Side-chain swaps in a nanobody against a BolA family protein

The target is a BolA family transcriptional regulator from Alphaproteobacteria: MTVKKNIEKKLNNQLQPTLLEVIDESALHAGHAHSRPEGETHFRVRVASSAFNDISRIAAHRMVHDIIKDELSGPIHALSLETIKP

The starting nanobody, numbered sequentially along its chain, is: EVQLVESGGGQVETGGSLRLSCQASGSWSSIIRIAWFRQRPGKEREFVATILLRIGFTTYGSSVKGRFTISRDNAKSTVYLQMNSLKPEDTAVYYCYAEEKNRRSWGQGTQVTVSS

Predicted starting complex, target first:
């Protein structure tokens, strides 16, 4: 299962989002010293979930980071994250 | 339809402890998170703590962090709020709240009174 698919599975299962976009942006970093030819190192994530209601943006970001911590500690070099209250 | 029933409220002295329970009936698996809110006399309802049911991630309001602990028991469809080092300003009606994708459910509340 790709890193992208794994992130999507975890966020869907844990947050039941009304919006989920997981975009592998690794091609934007191709040819840089830190990029990898196989990709899946740079992600943009936008997620809308009622799980974010009544908590701070920082807490919502921590929640997402906890859900996908394996991917963040492994293949991912950079994450751009947007948490949205529906 | 999820229904929530709070219990465990009561009267306790300053510095004491209480454990509130929130039992959910209906579709436990549809609940994204459960939260506790409280309403002090003459004040608006305020956030106390929440737990994301599937992974157990917790977040607390600043006034209760370090003193209160939210937890879950999936087998009993129950969420707990352990309240330690209670203060008179913790006196309130405590409400359990459940968030589903398109639905919000509230319990009827349980009174907590902390005497000096």
């Amino acid at each position: 299962m790709t890193v992208k698919k794994n992130i999507e599975k975890k966020l869907n299962n844990q947050l039941q989002p009304t919006l989920l976009e997981v975009i592998d942006e690794s091609a934007l970093h191709a040819g840089h010293a830190h990029s990898r030819p196989e990709g899946e190192t740079h992600f943009r994530v936008r997620v809308a979930s009622s799980a974010f209601n009544d908590i701070s943006r920082i807490a919502a970001h921590r929640m997402v980071h906890d859900i996908i911590k394996d991917e963040l500690s492994g293949p991912i070099h950079a994450l751009s994250l947007e948490t949205i209250k529906p | 339809e999820v229904q929530l029933v709070e219990s465990g409220g009561g009267q306790v002295e300053t510095g004491g402890s209480l454990r509130l329970s929130c039992q959910a009936s209906g579709s436990w698996s549809s609940i994204i998170r459960i939260a506790w809110f409280r309403q002090r006399p003459g004040k608006e309802r305020e956030f106390v703590a929440t737990i994301l049911l599937r992974i157990g991630f917790t977040t607390y309001g600043s006034s209760v962090k370090g003193r209160f602990t939210i937890s879950r028991d999936n087998a009993k469809s129950t969420v707990y709020l352990q309240m330690n080092s209670l203060k008179p300003e913790d006196t309130a009606v405590y409400y359990c709240y459940a968030e589903e994708k398109n639905r919000r459910s509230w319990g009827q509340g349980t009174q907590v009174t902390v005497s000096s």

Every structure and binding outcome here is computed rather than measured.

Does Arg33Lys with Arg104Glu reduce the binder's affinity for the target?

Result: Yes, predicted affinity falls, and the starting design remains the running best. Binder Arg33, in CDR1, forms a salt bridge with target Asp54 and a hydrogen bond to the Asn53 backbone, while binder Arg104, in CDR3, only grazes Asn53. The mutant cannot be placed reliably. Lysine may lack arginine's hydrogen-bonding geometry, but the charge reversal could also be responsible.

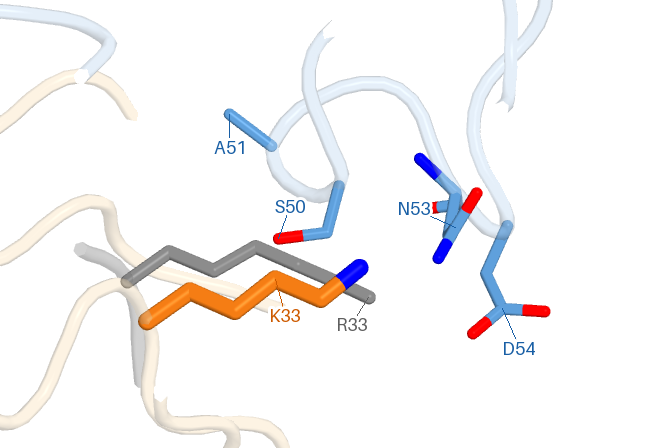
Arg33Lys, with the old side chain gray, the new one orange, and target Ser50, Ala51, Asn53 and Asp54 blue. The close-ups each come from a single predicted structure, whose polar contacts are dashed; the description keeps to bonds found in a majority of the models.

Does Thr59Phe make the binder–target association less stable?

Result: No, the modelled association becomes more stable, and this mutant is now the running best. Threonine at this CDR2 position hardly reaches target Ile55 and Ala59, whereas phenylalanine rests against both. Covering that nonpolar patch probably outweighs the contacts lost elsewhere, including binder Arg33's hydrogen bond to target Asn53.

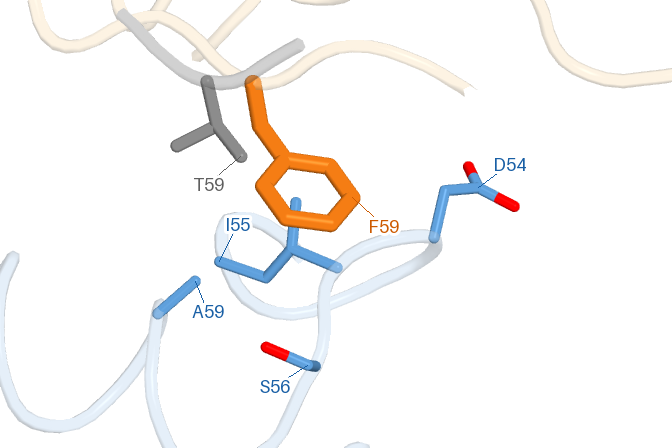
Thr59Phe beside target Asp54, Ile55, Ser56 and Ala59.

What is your best estimate: does Phe59Thr with Arg104Glu strengthen, weaken or preserve binding?

Result: It weakens binding greatly, by this prediction. The binder gives up the ring covering target Ile55 and Ala59, and no dependable complex emerges. This mutant amounts to the starting design plus Arg104Glu, which suggests that glutamate is unwelcome even at that peripheral position.

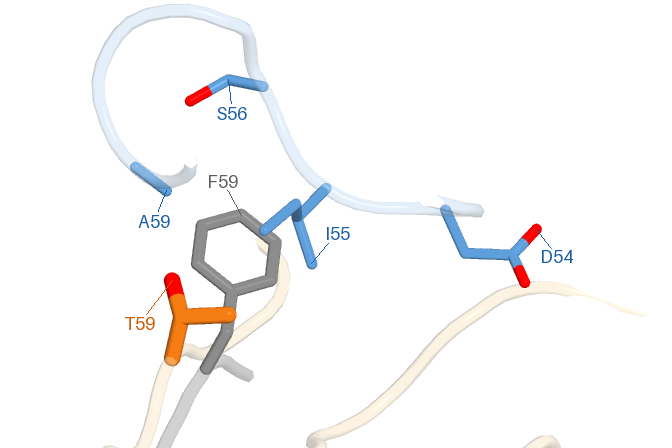
Phe59Thr beside target Asp54, Ile55, Ser56 and Ala59.

If we swap in Arg33Glu, Leu52Thr and Glu99Ser, does the binder hold onto the target any differently?

Result: Yes, it is predicted to lose much of its hold. In the running best, binder Arg33 pairs with target Asp54, binder Leu52 lies against target Ala51 and Met63, and binder Glu99 hydrogen-bonds to target Ser50 and Asn53. The mutant's placement is uncertain. Repulsion between the new glutamate and Asp54 is plausible, though any of the swaps could contribute.

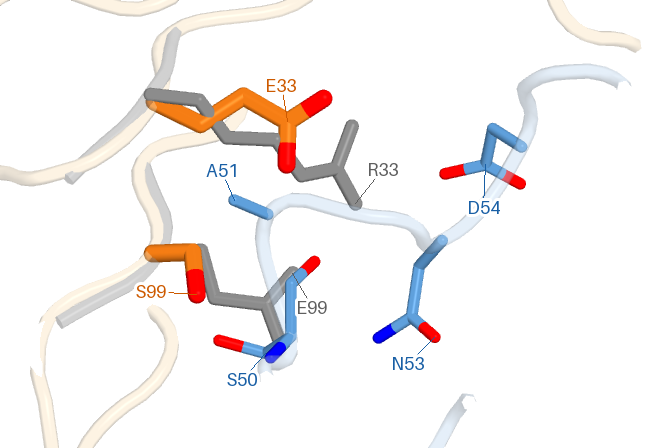
Arg33Glu and Glu99Ser, overlaid on the earlier design's pose, near target Ser50, Asn53 and Asp54.

Do Arg33Gly, Arg54Ser and Phe59Leu together reduce affinity?

Result: Yes, computed affinity drops sharply. Glycine cannot form the salt bridge to target Asp54, serine is probably too short for binder Arg54's hydrogen bond to the target Asn13 backbone, and leucine replaces the ring on target Ile55 and Ala59. No trustworthy structure results, and the three effects cannot be separated.

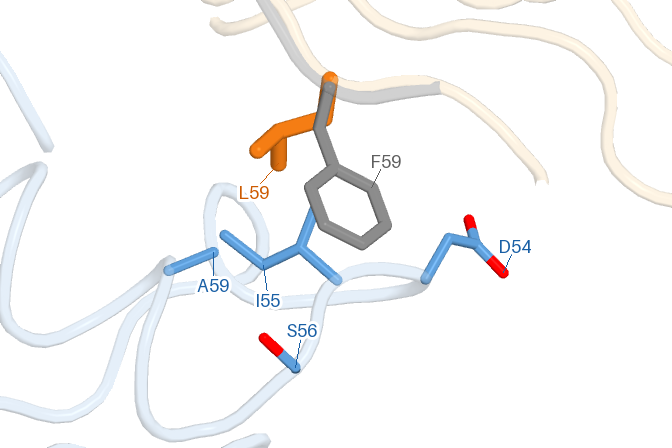
Phe59Leu, overlaid on the earlier design's pose, near target Ile55 and Ala59.

Do Arg54Lys, Phe57Leu and Phe59Tyr make the association less stable?

Result: Yes, it is predicted to be less stable. Binder Lys54 loses arginine's hydrogen bond to target Asn13. Binder Leu57 meets target Asp66, where phenylalanine covers Ala59, Arg62 and Met63, and binder Tyr59 leaves target Ile55 and Ala59 for Met63. These CDR2 swaps look conservative, yet together they seem to uncover part of the nonpolar patch.

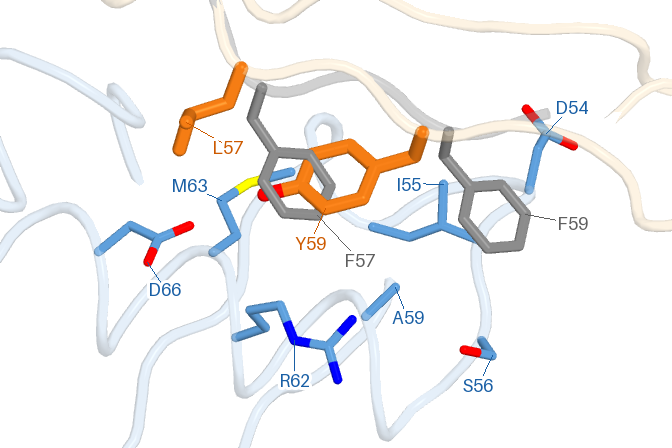
Phe59Tyr and Phe57Leu with target Ile55, Ala59, Arg62, Met63 and Asp66.

Would you expect Leu52Val, Ile55Leu and Lys101Arg to strengthen, weaken or preserve binding?

Result: They strengthen it greatly, by this prediction, and all three enter the running best. Binder Val52 keeps the contacts with target Ala51 and Met63, while binder Leu55 adds target Met63 to Gln14 and Ile67. Binder Arg101, in CDR3, only brushes target Gln16, Pro17 and Thr18, and binder Arg33 regains its hydrogen bond to target Asn53. Reshaped aliphatic side chains may fit better around Met63, but no single swap can take the credit.

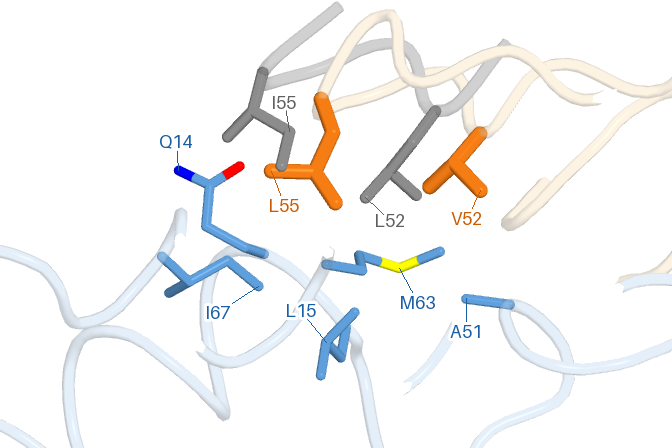
Ile55Leu and Leu52Val with target Gln14, Ala51, Met63 and Ile67.

If we swap in Phe59Met, does the binder hold on any differently?

Result: Yes, its modelled hold is much weaker. Binder Phe59 spans target Asp54, Ile55 and Ala59, whereas methionine keeps only Ile55. Binder Arg33 also loses its hydrogen bond to target Asn53, and binder Val52 its contact with target Met63. A flexible chain seems a poor substitute for a flat ring, even though both are hydrophobic.

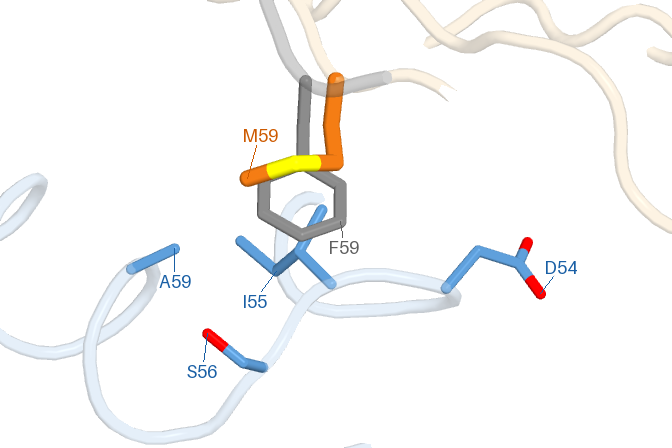
Phe59Met beside target Asp54, Ile55, Ser56 and Ala59.

Does Ile32Phe with Glu100Arg reduce affinity?

Result: Yes, predicted affinity falls a long way. Binder Ile32, in CDR1, sits against target Gln16, Ser50 and Ala51, and phenylalanine trades Ser50 for Leu15. Binder Glu100 skims target Ser50, while arginine finds no lasting partner. Binder Arg33, Val52 and Arg54 also lose contacts, so the bulkier ring may shift the interface, although the charge reversal could share the blame.

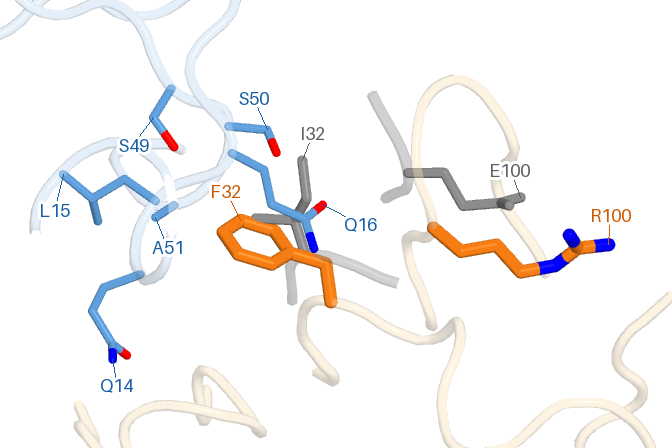
Ile32Phe and Glu100Arg with target Leu15, Gln16, Ser50 and Ala51.

Does Phe59Leu on its own make the association less stable?

Result: Yes, the computed association is far less stable. No convincing bound arrangement appears, so leucine's contacts are unknown. Its branched side chain presumably cannot lie across target Asp54, Ile55 and Ala59 as the ring does.

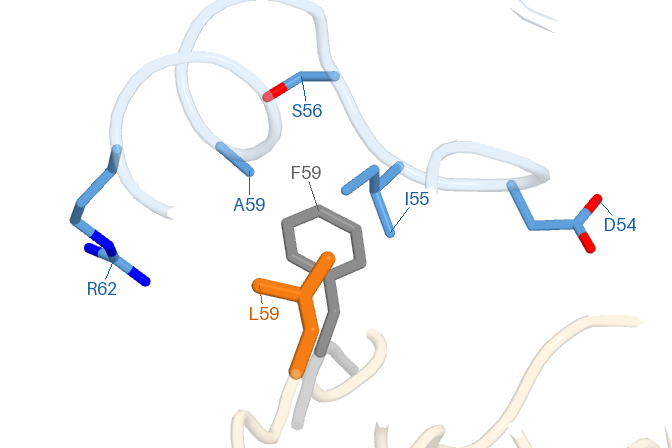
Phe59Leu beside target Asp54, Ile55, Ala59 and Arg62.

By your estimate, does Ile32Tyr strengthen, weaken or preserve binding?

Result: It weakens predicted binding severely. The mutant cannot be positioned with confidence. Taken with the earlier phenylalanine mutant, this suggests that the space by target Gln16, Ser50 and Ala51 suits isoleucine better than a large aromatic group.

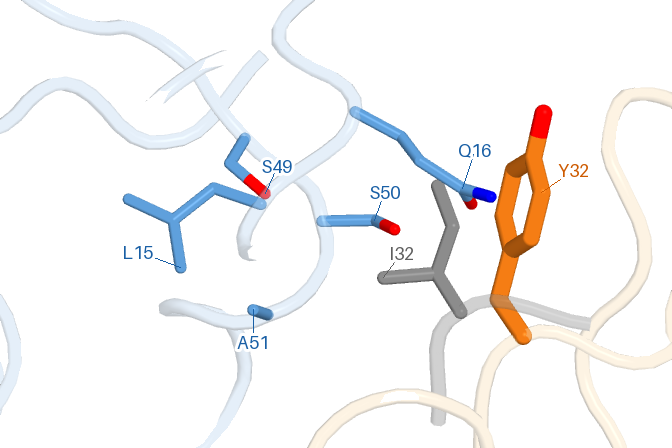
Ile32Tyr beside target Leu15, Gln16, Ser50 and Ala51.

With Phe59Val and Arg101Gly swapped in, does the binder hold on any differently?

Result: Yes, it is expected to lose hold. Binder Val59 retains target Ile55 and Ala59 but not Asp54, and binder Gly101 gives up arginine's light touch on target Gln16 to Thr18. Binder Phe57 slips off target Ile55 and Ala59, and binder Glu99 approaches the like charge of target Asp54. The contacts do not explain why this pair costs less than leucine or methionine at binder position 59.

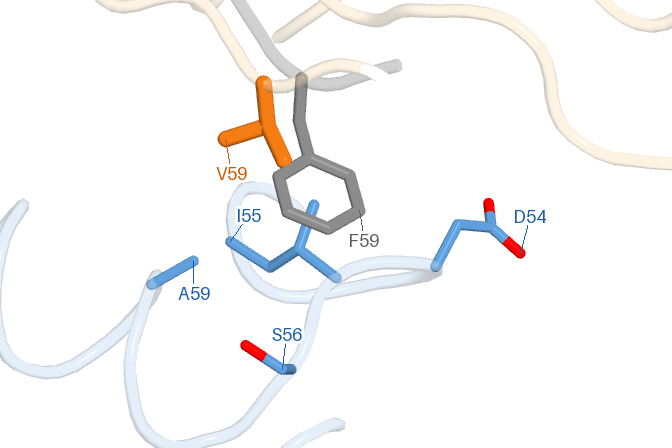
Phe59Val beside target Asp54, Ile55, Ser56 and Ala59.

Does Phe57Trp with Asn102Tyr reduce affinity?

Result: No, predicted affinity rises, and both swaps join the running best. Binder Trp57 keeps target Met63 and exchanges Ile55 and Ala59 for Arg62 and Asp66 along the helix, while binder Phe59 gains Met63. In CDR3, Tyr102 leans on target Thr18, where asparagine has no steady contact, and binder Arg101 settles against target Pro17. The larger rings probably bury more surface, though their separate contributions are unknown.

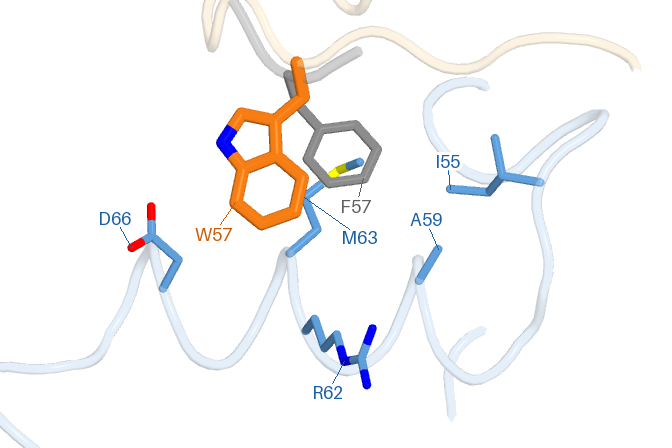
Phe57Trp with target Ile55, Ala59, Arg62, Met63 and Asp66.

Does Arg33Leu make the association less stable?

Result: Yes, predicted stability falls steeply. Binder Arg33 hydrogen-bonds to the backbone of target Ser50 and Asn53 and pairs with Asp54. Leucine can do none of this, and the mutant finds no reliable placement. This swap isolates the arginine and points to its polar network as an anchor.

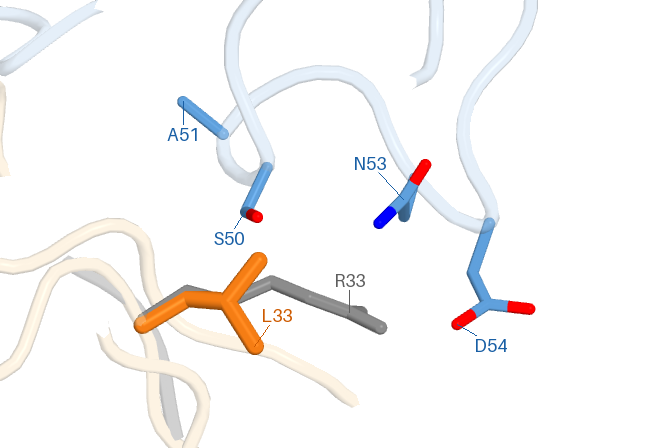
Arg33Leu, overlaid on the earlier design's pose, near target Ser50, Asn53 and Asp54.

What is your estimate for Ile31Asn: is binding strengthened, weakened or preserved?

Result: It is greatly weakened, by this prediction. Binder Ile31 only grazes target Gln16, and the mutant yields no credible complex, so contacts do not explain the loss. Perhaps isoleucine helps shape CDR1 for its neighbours Ile32 and Arg33.

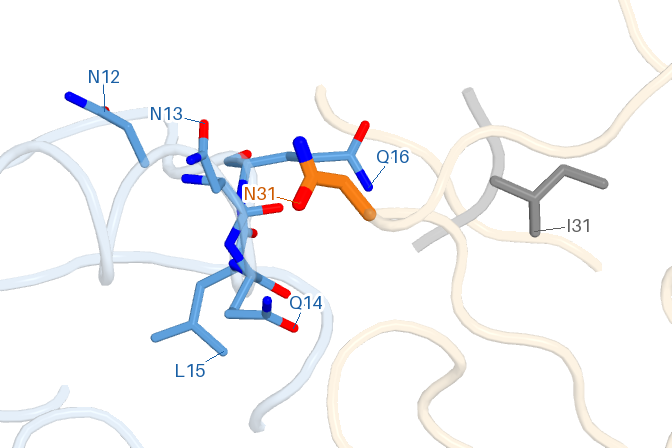
Ile31Asn, overlaid on the earlier design's pose, near target Asn12 through Gln16.

If we swap in Ile31Asp, Leu55Tyr and Glu100Tyr, does the binder hold on any differently?

Result: Yes, its computed hold is far weaker, with no well-defined bound position. Binder Leu55 fits among target Gln14, Met63 and Ile67, where tyrosine may be too large. Binder Ile31 again turns polar, and binder Glu100, which scarcely meets target Ser50, becomes bulky. Any of these could matter.

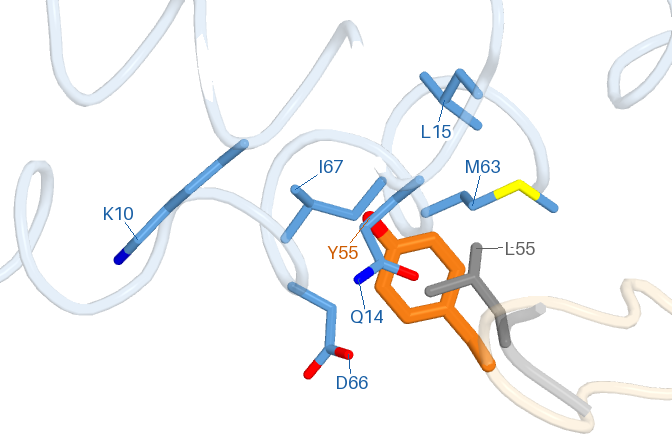
Leu55Tyr, overlaid on the earlier design's pose, near target Gln14, Met63 and Ile67.

The best design overall carries Leu52Val, Ile55Leu, Phe57Trp, Thr59Phe, Lys101Arg and Asn102Tyr. It has a confidently modelled interface and is predicted to bind far better than the start: EVQLVESGGGQVETGGSLRLSCQASGSWSSIIRIAWFRQRPGKEREFVATIVLRLGWTFYGSSVKGRFTISRDNAKSTVYLQMNSLKPEDTAVYYCYAEERYRRSWGQGTQVTVSS

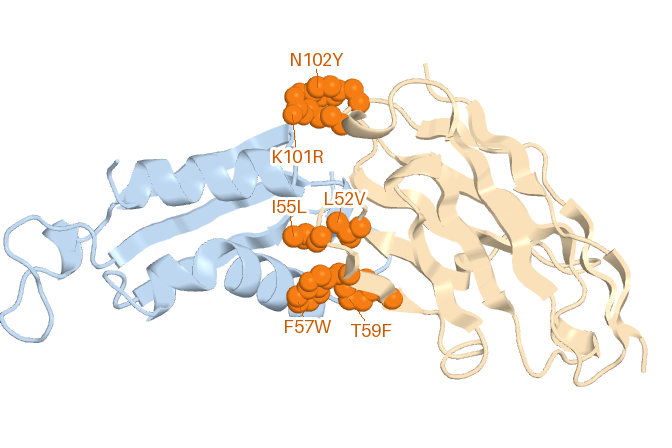
The whole final complex, with the target pale blue, the binder pale orange and side chains that differ from the start as orange spheres.

What does this target want from a binder? The predictions favor arginine at binder position 33, facing target Asp54 and the nearby backbone, and phenylalanine at binder position 59, covering target Ile55 and Ala59. Around target Met63 they favor the binder's aliphatic Val52 and Leu55 and broad Trp57, and along target Gln16 to Thr18 the binder's Arg101 and Tyr102, though these gains appear only in combinations. They also favor keeping the hydrogen bonds from binder Arg54 and Glu99 to target Asn13 and Asn53, respectively.

The predictions argue against replacing binder Arg33 or Phe59, even with similar residues, and against aromatic bulk in place of binder Ile32, a polar residue in place of binder Ile31, and probably glutamate at binder position 104. Rings seem welcome where there is open surface to cover, and a residue that hardly meets the target is not necessarily free to change.